The target is a HypC/HybG/HupF family hydrogenase formation chaperone from the Patescibacteria group.

Target sequence: MCLTIPHKIIRLNDQVAIVKTAKQGEKQVSVAALSDLKIGDWVLVNANIAVQKIDAAEAKEINKMLI

Starting antibody Fv, numbered sequentially along each chain: VH: QVQLVQSGAEVKKPGSSVKVSCKASGGTSGYYSDGWVRQAPGQGLEWVGSVIPLLGSANYARKFQGRVTITADKSSNIAYMELTSLRFEDTAVYYCARKIYRGSDDDDDDDLELEEVWGQGTTVTVSS VL: QSALTQPPSASGSPGQSVTISCTGTYNDIGRYDTVSWYQQHAGKVPKLMIFEVSRRPSGVPDRFSGSKSGNTASLTVSGLQAEDEADYYCSSLDASTLSDVFGGGTKLTVL

Folding the sequences together gives this model.
Amino acid sequence: MCLTIPHKIIRLNDQVAIVKTAKQGEKQVSVAALSDLKIGDWVLVNANIAVQKIDAAEAKEINKMLI
Amino acid sequence: QVQLVQSGAEVKKPGSSVKVSCKASGGTSGYYSDGWVRQAPGQGLEWVGSVIPLLGSANYARKFQGRVTITADKSSNIAYMELTSLRFEDTAVYYCARKIYRGSDDDDDDDLELEEVWGQGTTVTVSS
Amino acid sequence: QSALTQPPSASGSPGQSVTISCTGTYNDIGRYDTVSWYQQHAGKVPKLMIFEVSRRPSGVPDRFSGSKSGNTASLTVSGLQAEDEADYYCSSLDASTLSDVFGGGTKLTVL
């Protein structure tokens, strides 16, 4: 239930991020449960909740498995 | 078609530990997570934790922090849940469940397909 | 002491509709769309019926539907059949703890 696909952070504050979706769209997600996030970081998103930070290599590997 | 087969029933004394295994067969490839849920006799479902085998990361319910360890061995396709310092209230059936995700080229998450498969459960009885 | 509150029982006659409620907080139900519903027949393992509030996995009949309003999610079973007699659990992701939480369950009886 908790895991979905990786999204890349393009804007950020302590509570919310704007992330880039697979089709280059933008989406607001909660980042309130995570720490040490920066613009350009990747997160796993379930619905509109960022649940885990992952690195770019992990994000690429997961994205290859989702097609 | 994936199937999850769990290890057999366990009877344990208070203060001891139990390690339950969950073996996937039928060839799961791709992106998935393995979750653990327990059900005490006559009670409801309670989440214990989960692991993402590709990442090796695990998450635990706060109530179990410090006495549960959830791991996965990708090469054998077996997940494990170990619970230590057992108490009488840990008597329950322990289920593993695998969530298998498939994404799409769509620009939001509602196109994500989900398959969820459950193991048969492992009865753990904590008794003196 | 379930994190989500469900009525302990519900009932209906064949062909009718029954709605089961699941009430939580802003952080587990109201703010985000992370609600799932599980069916468990007596002596059987749980089965996922609904995820992301209203989506059905492949193989789940469309007479099972989900919705939410405010901090309350609902499972509606229409065209009730004898085989729908089971325990039903809601679950959701608590955004503040990143933990899954369950309701206490509802026993659905088909009269």

All structures and binding changes here are computed predictions, not measurements.

## Design 1: VH 33

VH Ser33, in CDR-H1, rests against target Leu3. Would Ser33Gln compromise the binder's hold? Unlikely; the predicted hold tightens, and this design becomes the parent. Glutamine touches the same leucine, and its longer side chain may fill the space better.

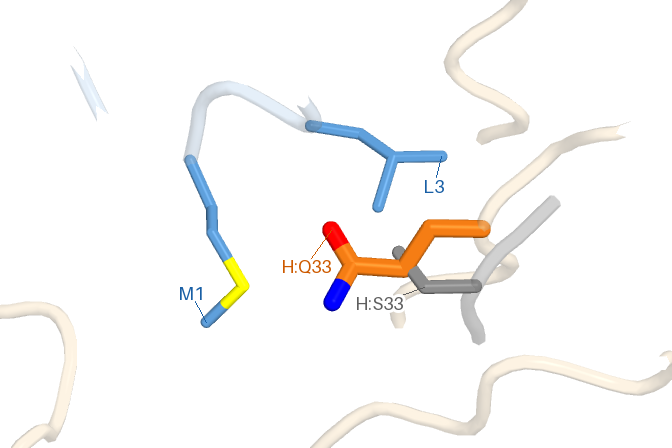
VH Ser33Gln near target Met1 and Leu3, with the old side chain gray, the new one orange and target residues blue. Only one of the repeated predictions is pictured each time, with dashes for its possible hydrogen bonds; the text follows the consensus of the predictions, so the two can differ.

## Design 2: VH 31

VH Tyr31, in CDR-H1, packs against target Leu3, Ile62 and Leu66 and hydrogen-bonds to the Thr4 backbone. If the parent acquires Tyr31Glu, which way does binding move? Sharply downward, by prediction, with no reliable placement of the binder. A charged side chain probably cannot stand in for a ring on this hydrophobic patch.

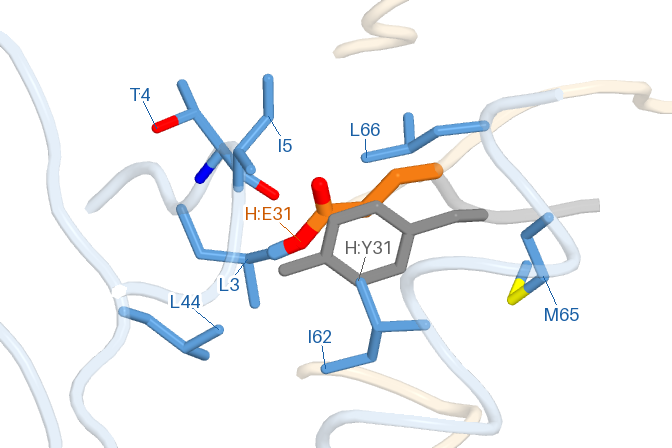
VH Tyr31Glu with target Leu3, Thr4, Ile62 and Leu66.

## Design 3: VH 54

VH Leu54, in CDR-H2, lies against target helix residues Glu61 and Ile62. Would Leu54Ile help or hurt? Neither, in the prediction, so the parent stays. Isoleucine keeps those contacts and reaches target Met65, suggesting that either hydrophobic shape fits.

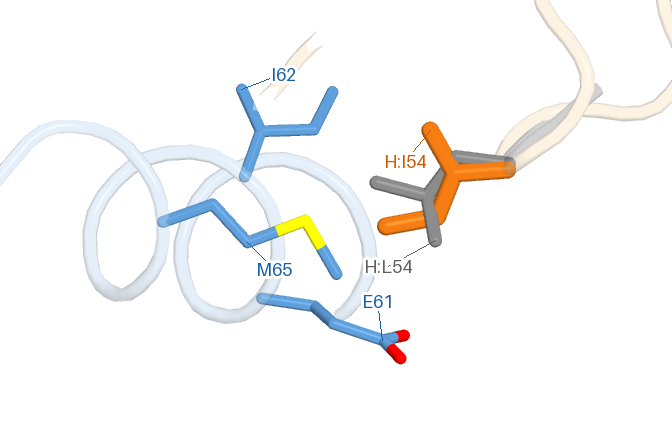
VH Leu54Ile beside target Glu61, Ile62 and Met65.

## Design 4: VL 95 and 100

In CDR-L3, VL Ala95 grazes target Ala33 and Ile49, while VL Asp100 contacts target Met1. If we make Ala95Thr + Asp100Lys, do we lose affinity? Yes, predicted affinity falls steeply, and both are dropped. Threonine packs against Ile49 and lysine against Met1, but VL Asp33 loses its backbone hydrogen bond to target Asn48. A positive charge near the target's amino terminus may be unfavorable, though neither replacement is tested alone.

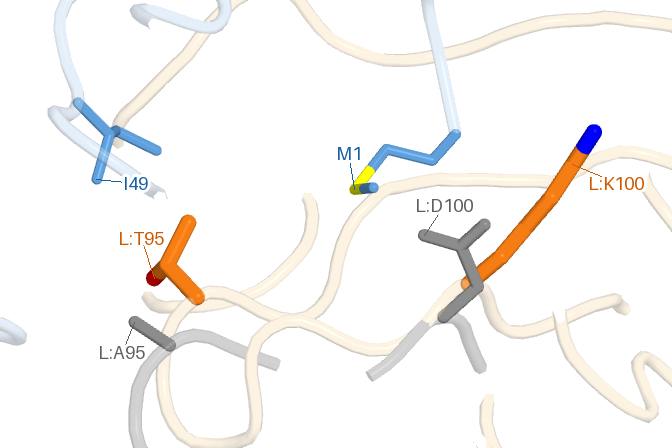
VL Ala95Thr + Asp100Lys with target Met1 and Ile49.

## Design 5: VH 99

VH Lys99, in CDR-H3, contacts target Met1 and Cys2 and hydrogen-bonds to the Met1 backbone. Would swapping the parent for the Lys99Trp variant improve our hit? Yes, it is a predicted improvement and the new parent. Tryptophan only brushes Met1, while VL Asp33 gains a hydrogen bond to target Asn48. Removing a positive charge near the amino terminus might help, but the direct contacts do not explain the gain.

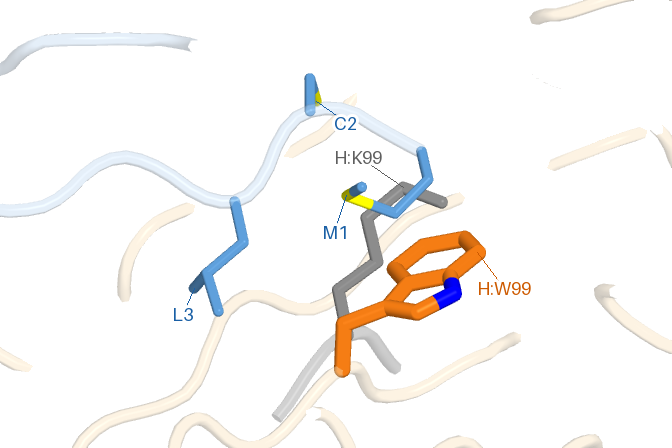
VH Lys99Trp near target Met1, Cys2 and Leu3.

## Design 6: VL 93

VL Leu93, in CDR-L3, lightly touches target Asn46, Ile49 and Val51. Does Leu93Phe affect binding? It seems to: predicted binding weakens greatly, so leucine stays. Phenylalanine packs against Ile49 and Val51, and VL Asp33 loses its hydrogen bond to target Asn48. The ring may be too bulky for the neighboring loops to sit as before.

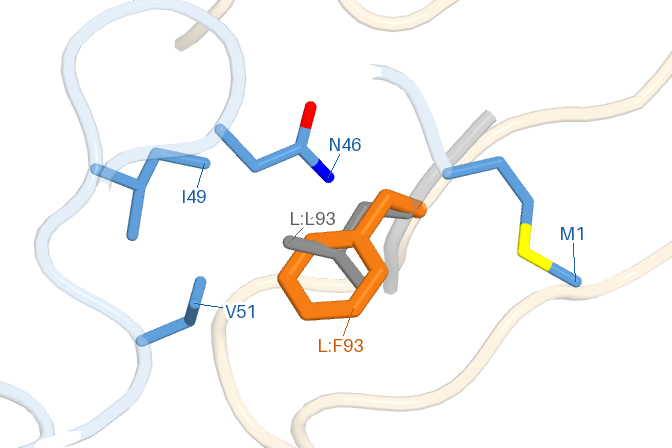
VL Leu93Phe with target Asn46, Ile49 and Val51.

## Design 7: VH 52

VH Ile52, in CDR-H2, skims target Thr4 and Leu44. Would Ile52Asp loosen the hold? Probably not; the modelled hold is about the same, and the parent stands. Aspartate makes no lasting target contact, and VH Tyr31 loses its hydrogen bond to Thr4. VH Leu55 gains packing against target Leu44 and Ile54, perhaps compensating.

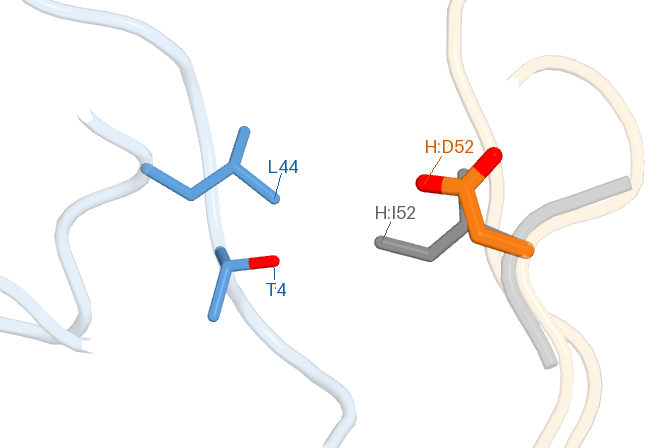
VH Ile52Asp near target Thr4 and Leu44.

## Design 8: VH 52 again

If that same VH isoleucine, at the edge of target Thr4 and Leu44, takes the replacement Ile52Tyr, where does binding go? Downward, the prediction says, so isoleucine remains. Tyrosine only grazes Thr4, although VH Leu55 gains contact with target Ile54. Since aspartate is tolerated, bulk seems the likelier problem than polarity.

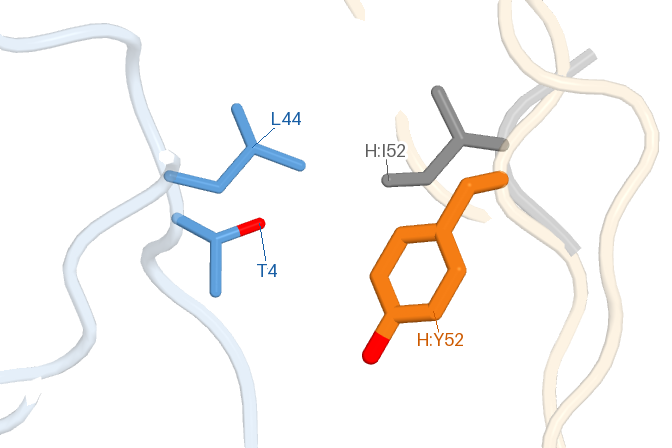
VH Ile52Tyr near target Thr4 and Leu44.

## Design 9: VL 32

VL Tyr32, in CDR-L1, hydrogen-bonds to target Ser30 and packs against it, Asn48 and Ile49. Would Tyr32His help or hurt? It is predicted to hurt and is not kept. Histidine retains only Ile49, probably because it is too short to reach Ser30. Added packing by VH Gln33, VL Leu93 and VL Leu98 does not make up the loss.

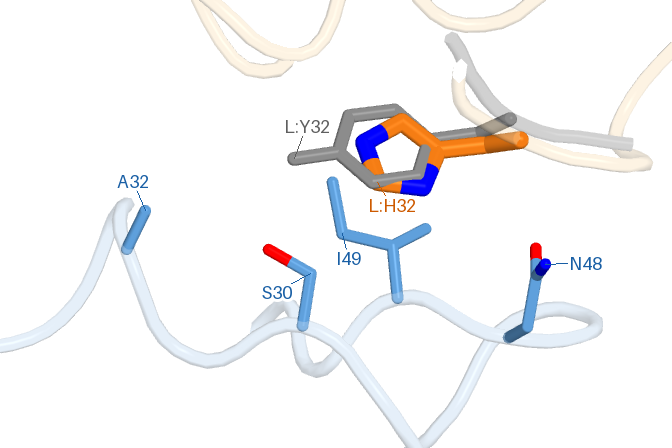
VL Tyr32His with target Ser30, Asn48 and Ile49.

## Design 10: VH 55

VH Leu55, in CDR-H2, sits against target Glu58 and Ile62. Does Leu55Ala cost affinity? No, predicted affinity holds about level, and the parent is unchanged. Alanine just reaches target Ile54 and Glu58, VH Leu54 leaves target Glu61, and VL Leu98 gains target Val51. The leucine at VH 55 appears dispensable.

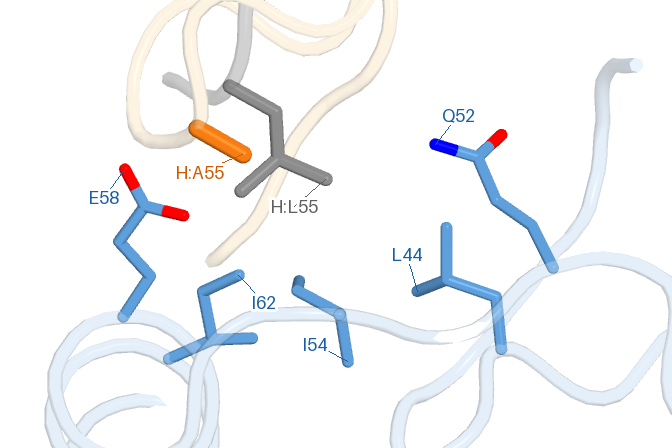
VH Leu55Ala near target Ile54, Glu58 and Ile62.

## Design 11: VH 112 and 114

In CDR-H3, VH Leu112 packs against target Ile5 and VH Leu114 against target Leu3. Would the Leu112Lys + Leu114Phe variant improve on the parent? Yes, predicted binding improves, and both replacements carry forward. Each new side chain only brushes Leu3, while VH Ser50 gains contact with target Met1. The target's amino terminus may settle differently, but neither replacement can be credited alone.

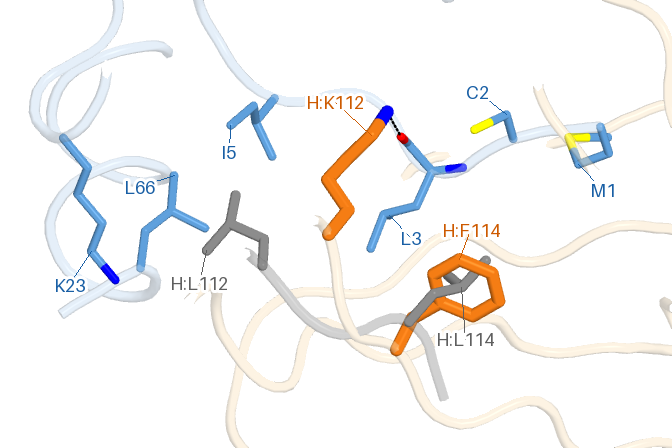
VH Leu112Lys + Leu114Phe with target Met1, Leu3 and Ile5.

## Design 12: VL 34

VL Thr34, in CDR-L1, rests against target Asn46. Does Thr34Ile change binding? Apparently so: modelled binding weakens, and threonine stays. Isoleucine touches the same residue, so the contacts offer no clear explanation. A small polar side chain may simply suit the asparagine better.

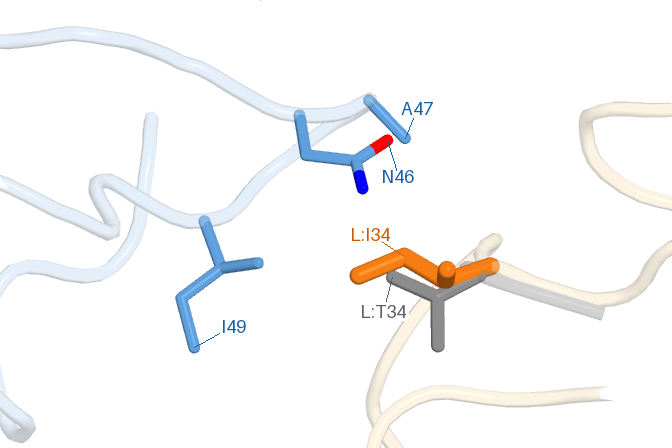
VL Thr34Ile beside target Asn46, Ala47 and Ile49.

## Design 13: VH 103

VH Gly103, in CDR-H3, has no consistent target contact. Would Gly103Asp compromise the hold? Unlikely; the predicted hold hardly changes, and the parent is retained. Aspartate forms a salt bridge with target Lys23, but such pairs often add little when water competes for both charges.

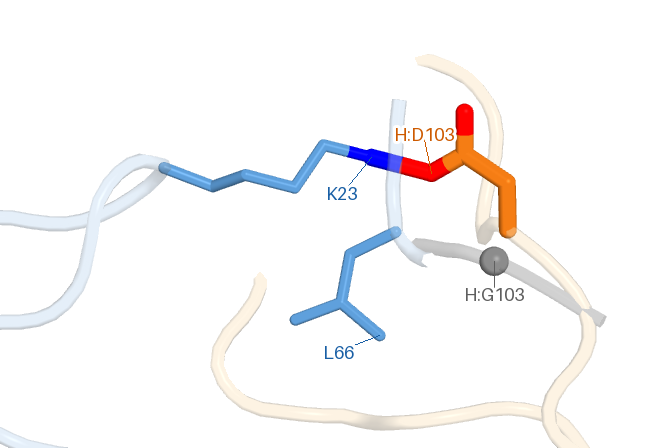
VH Gly103Asp with target Lys23 and Leu66.

## Design 14: VH 57 and VL 100

VH Ser57, in CDR-H2, grazes target Gln52, and VL Asp100 contacts target Met1. With VH Ser57Thr + VL Asp100Tyr, which way does binding move? Probably nowhere; the prediction is flat, and neither is adopted. Threonine still grazes Gln52, while tyrosine keeps Met1 and hydrogen-bonds to target Asn46. VH Val37 takes over from VH Ser50 against Met1. In this pairing, at least, VL 100 seems not to need a negative charge.

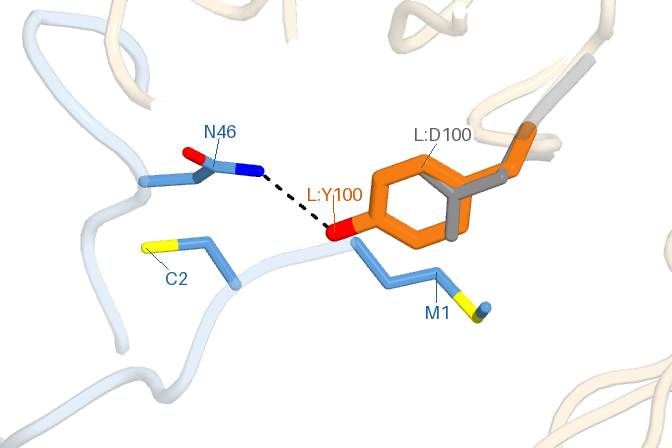
VL Asp100Tyr with target Met1, Cys2 and Asn46.

## Design 15: VL 52

VL Glu52, in CDR-L2, lies against target Ala47. Would Glu52Met help or hurt? Neither is predicted, so the parent stays. Methionine keeps that contact, suggesting the charge matters little. Elsewhere, VH Asp110 gains a salt bridge to target Lys27, and VL Asp33 loses its hydrogen bond to target Asn48.

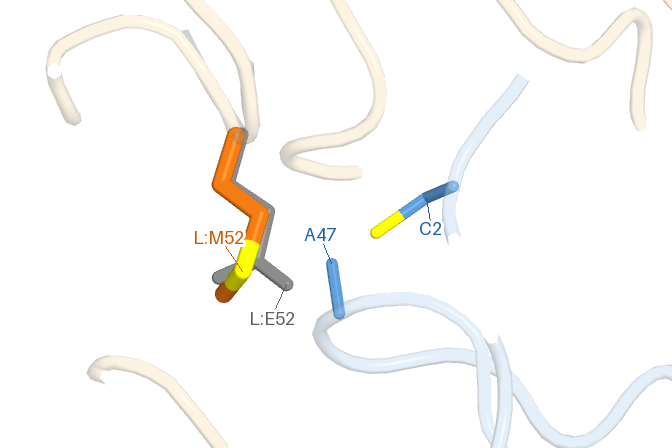
VL Glu52Met near target Cys2 and Ala47.

## Design 16: VH 110 and VL 52

In the parent, VH Asp110 of CDR-H3 makes no stable target contact, and VL Glu52 touches target Ala47. Do we lose affinity with VH Asp110Asn + VL Glu52Ile? No, computed affinity is roughly unchanged, and the parent stands. Asparagine hydrogen-bonds to target Lys27, isoleucine packs against target Cys2 and Ala47, and VH Lys112 settles against target Leu3. These added contacts seem to contribute little overall.

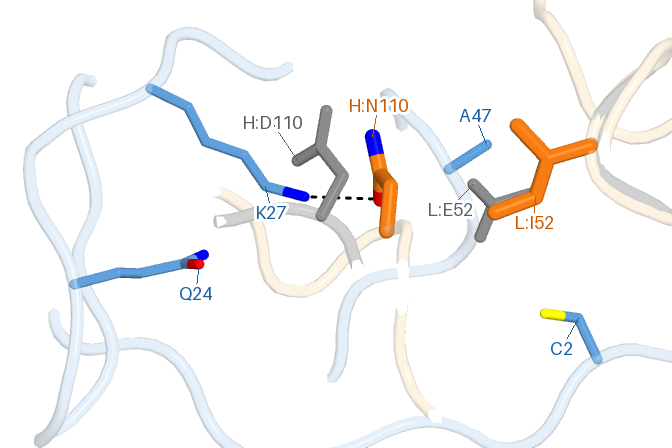
VH Asp110Asn + VL Glu52Ile with target Cys2, Lys27 and Ala47.

## Design 17: VH 32

VH Tyr32, in CDR-H1, makes glancing contact with target Leu3. Would the Tyr32Ala variant improve our hit? No, it is predicted to be a lateral move and is not adopted. Alanine brushes Leu3 too, suggesting this ring does little at the interface.

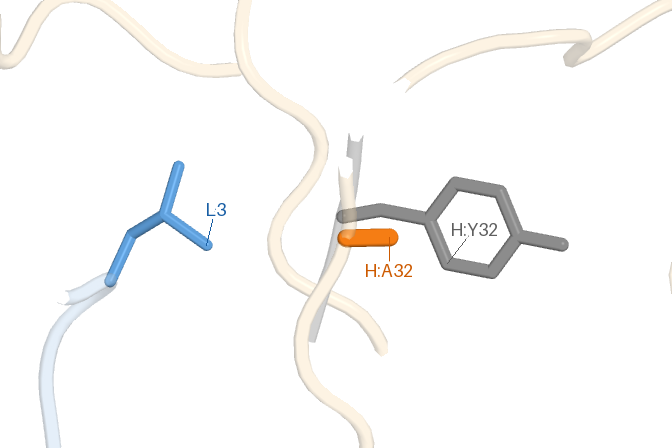
VH Tyr32Ala beside target Leu3.

## What does this target want?

The best design is design 11, carrying VH Ser33Gln + Lys99Trp + Leu112Lys + Leu114Phe. It has a confidently modelled interface and is predicted to bind far better than the starting antibody.

Its sequence is: VH: QVQLVQSGAEVKKPGSSVKVSCKASGGTSGYYQDGWVRQAPGQGLEWVGSVIPLLGSANYARKFQGRVTITADKSSNIAYMELTSLRFEDTAVYYCARWIYRGSDDDDDDDKEFEEVWGQGTTVTVSS VL: QSALTQPPSASGSPGQSVTISCTGTYNDIGRYDTVSWYQQHAGKVPKLMIFEVSRRPSGVPDRFSGSKSGNTASLTVSGLQAEDEADYYCSSLDASTLSDVFGGGTKLTVL

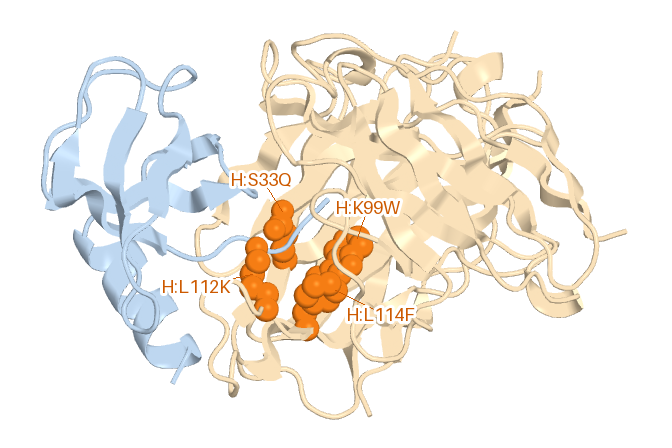
The whole final complex, with the target pale blue, the binder pale orange and side chains that differ from the start as orange spheres.

The predictions favor covering the hydrophobic patch formed by the target's amino-terminal loop and helix. VH Tyr31 is central, touching target Leu3, Thr4, Ile5, Ile62, Met65 and Leu66. VH Tyr101 shares this patch, and either leucine or isoleucine at VH 54 suits the helix. Around target Met1, they favor glutamine at VH 33 and tryptophan at VH 99, along with the nearby pair of VH Lys112 and Phe114.

On the light chain, they favor tyrosine at VL 32 to reach target Ser30, Asn48 and Ile49, threonine at VL 34 beside target Asn46, and leucine at VL 93. VH 32, 55 and 103 and VL 52 tolerate the replacements tried, and new polar contacts to target Lys23 or Lys27 bring no clear predicted gain.

They argue against glutamate at VH 31, histidine at VL 32, isoleucine at VL 34, bulky rings at VH 52 or VL 93, and the VL Ala95Thr + Asp100Lys pair.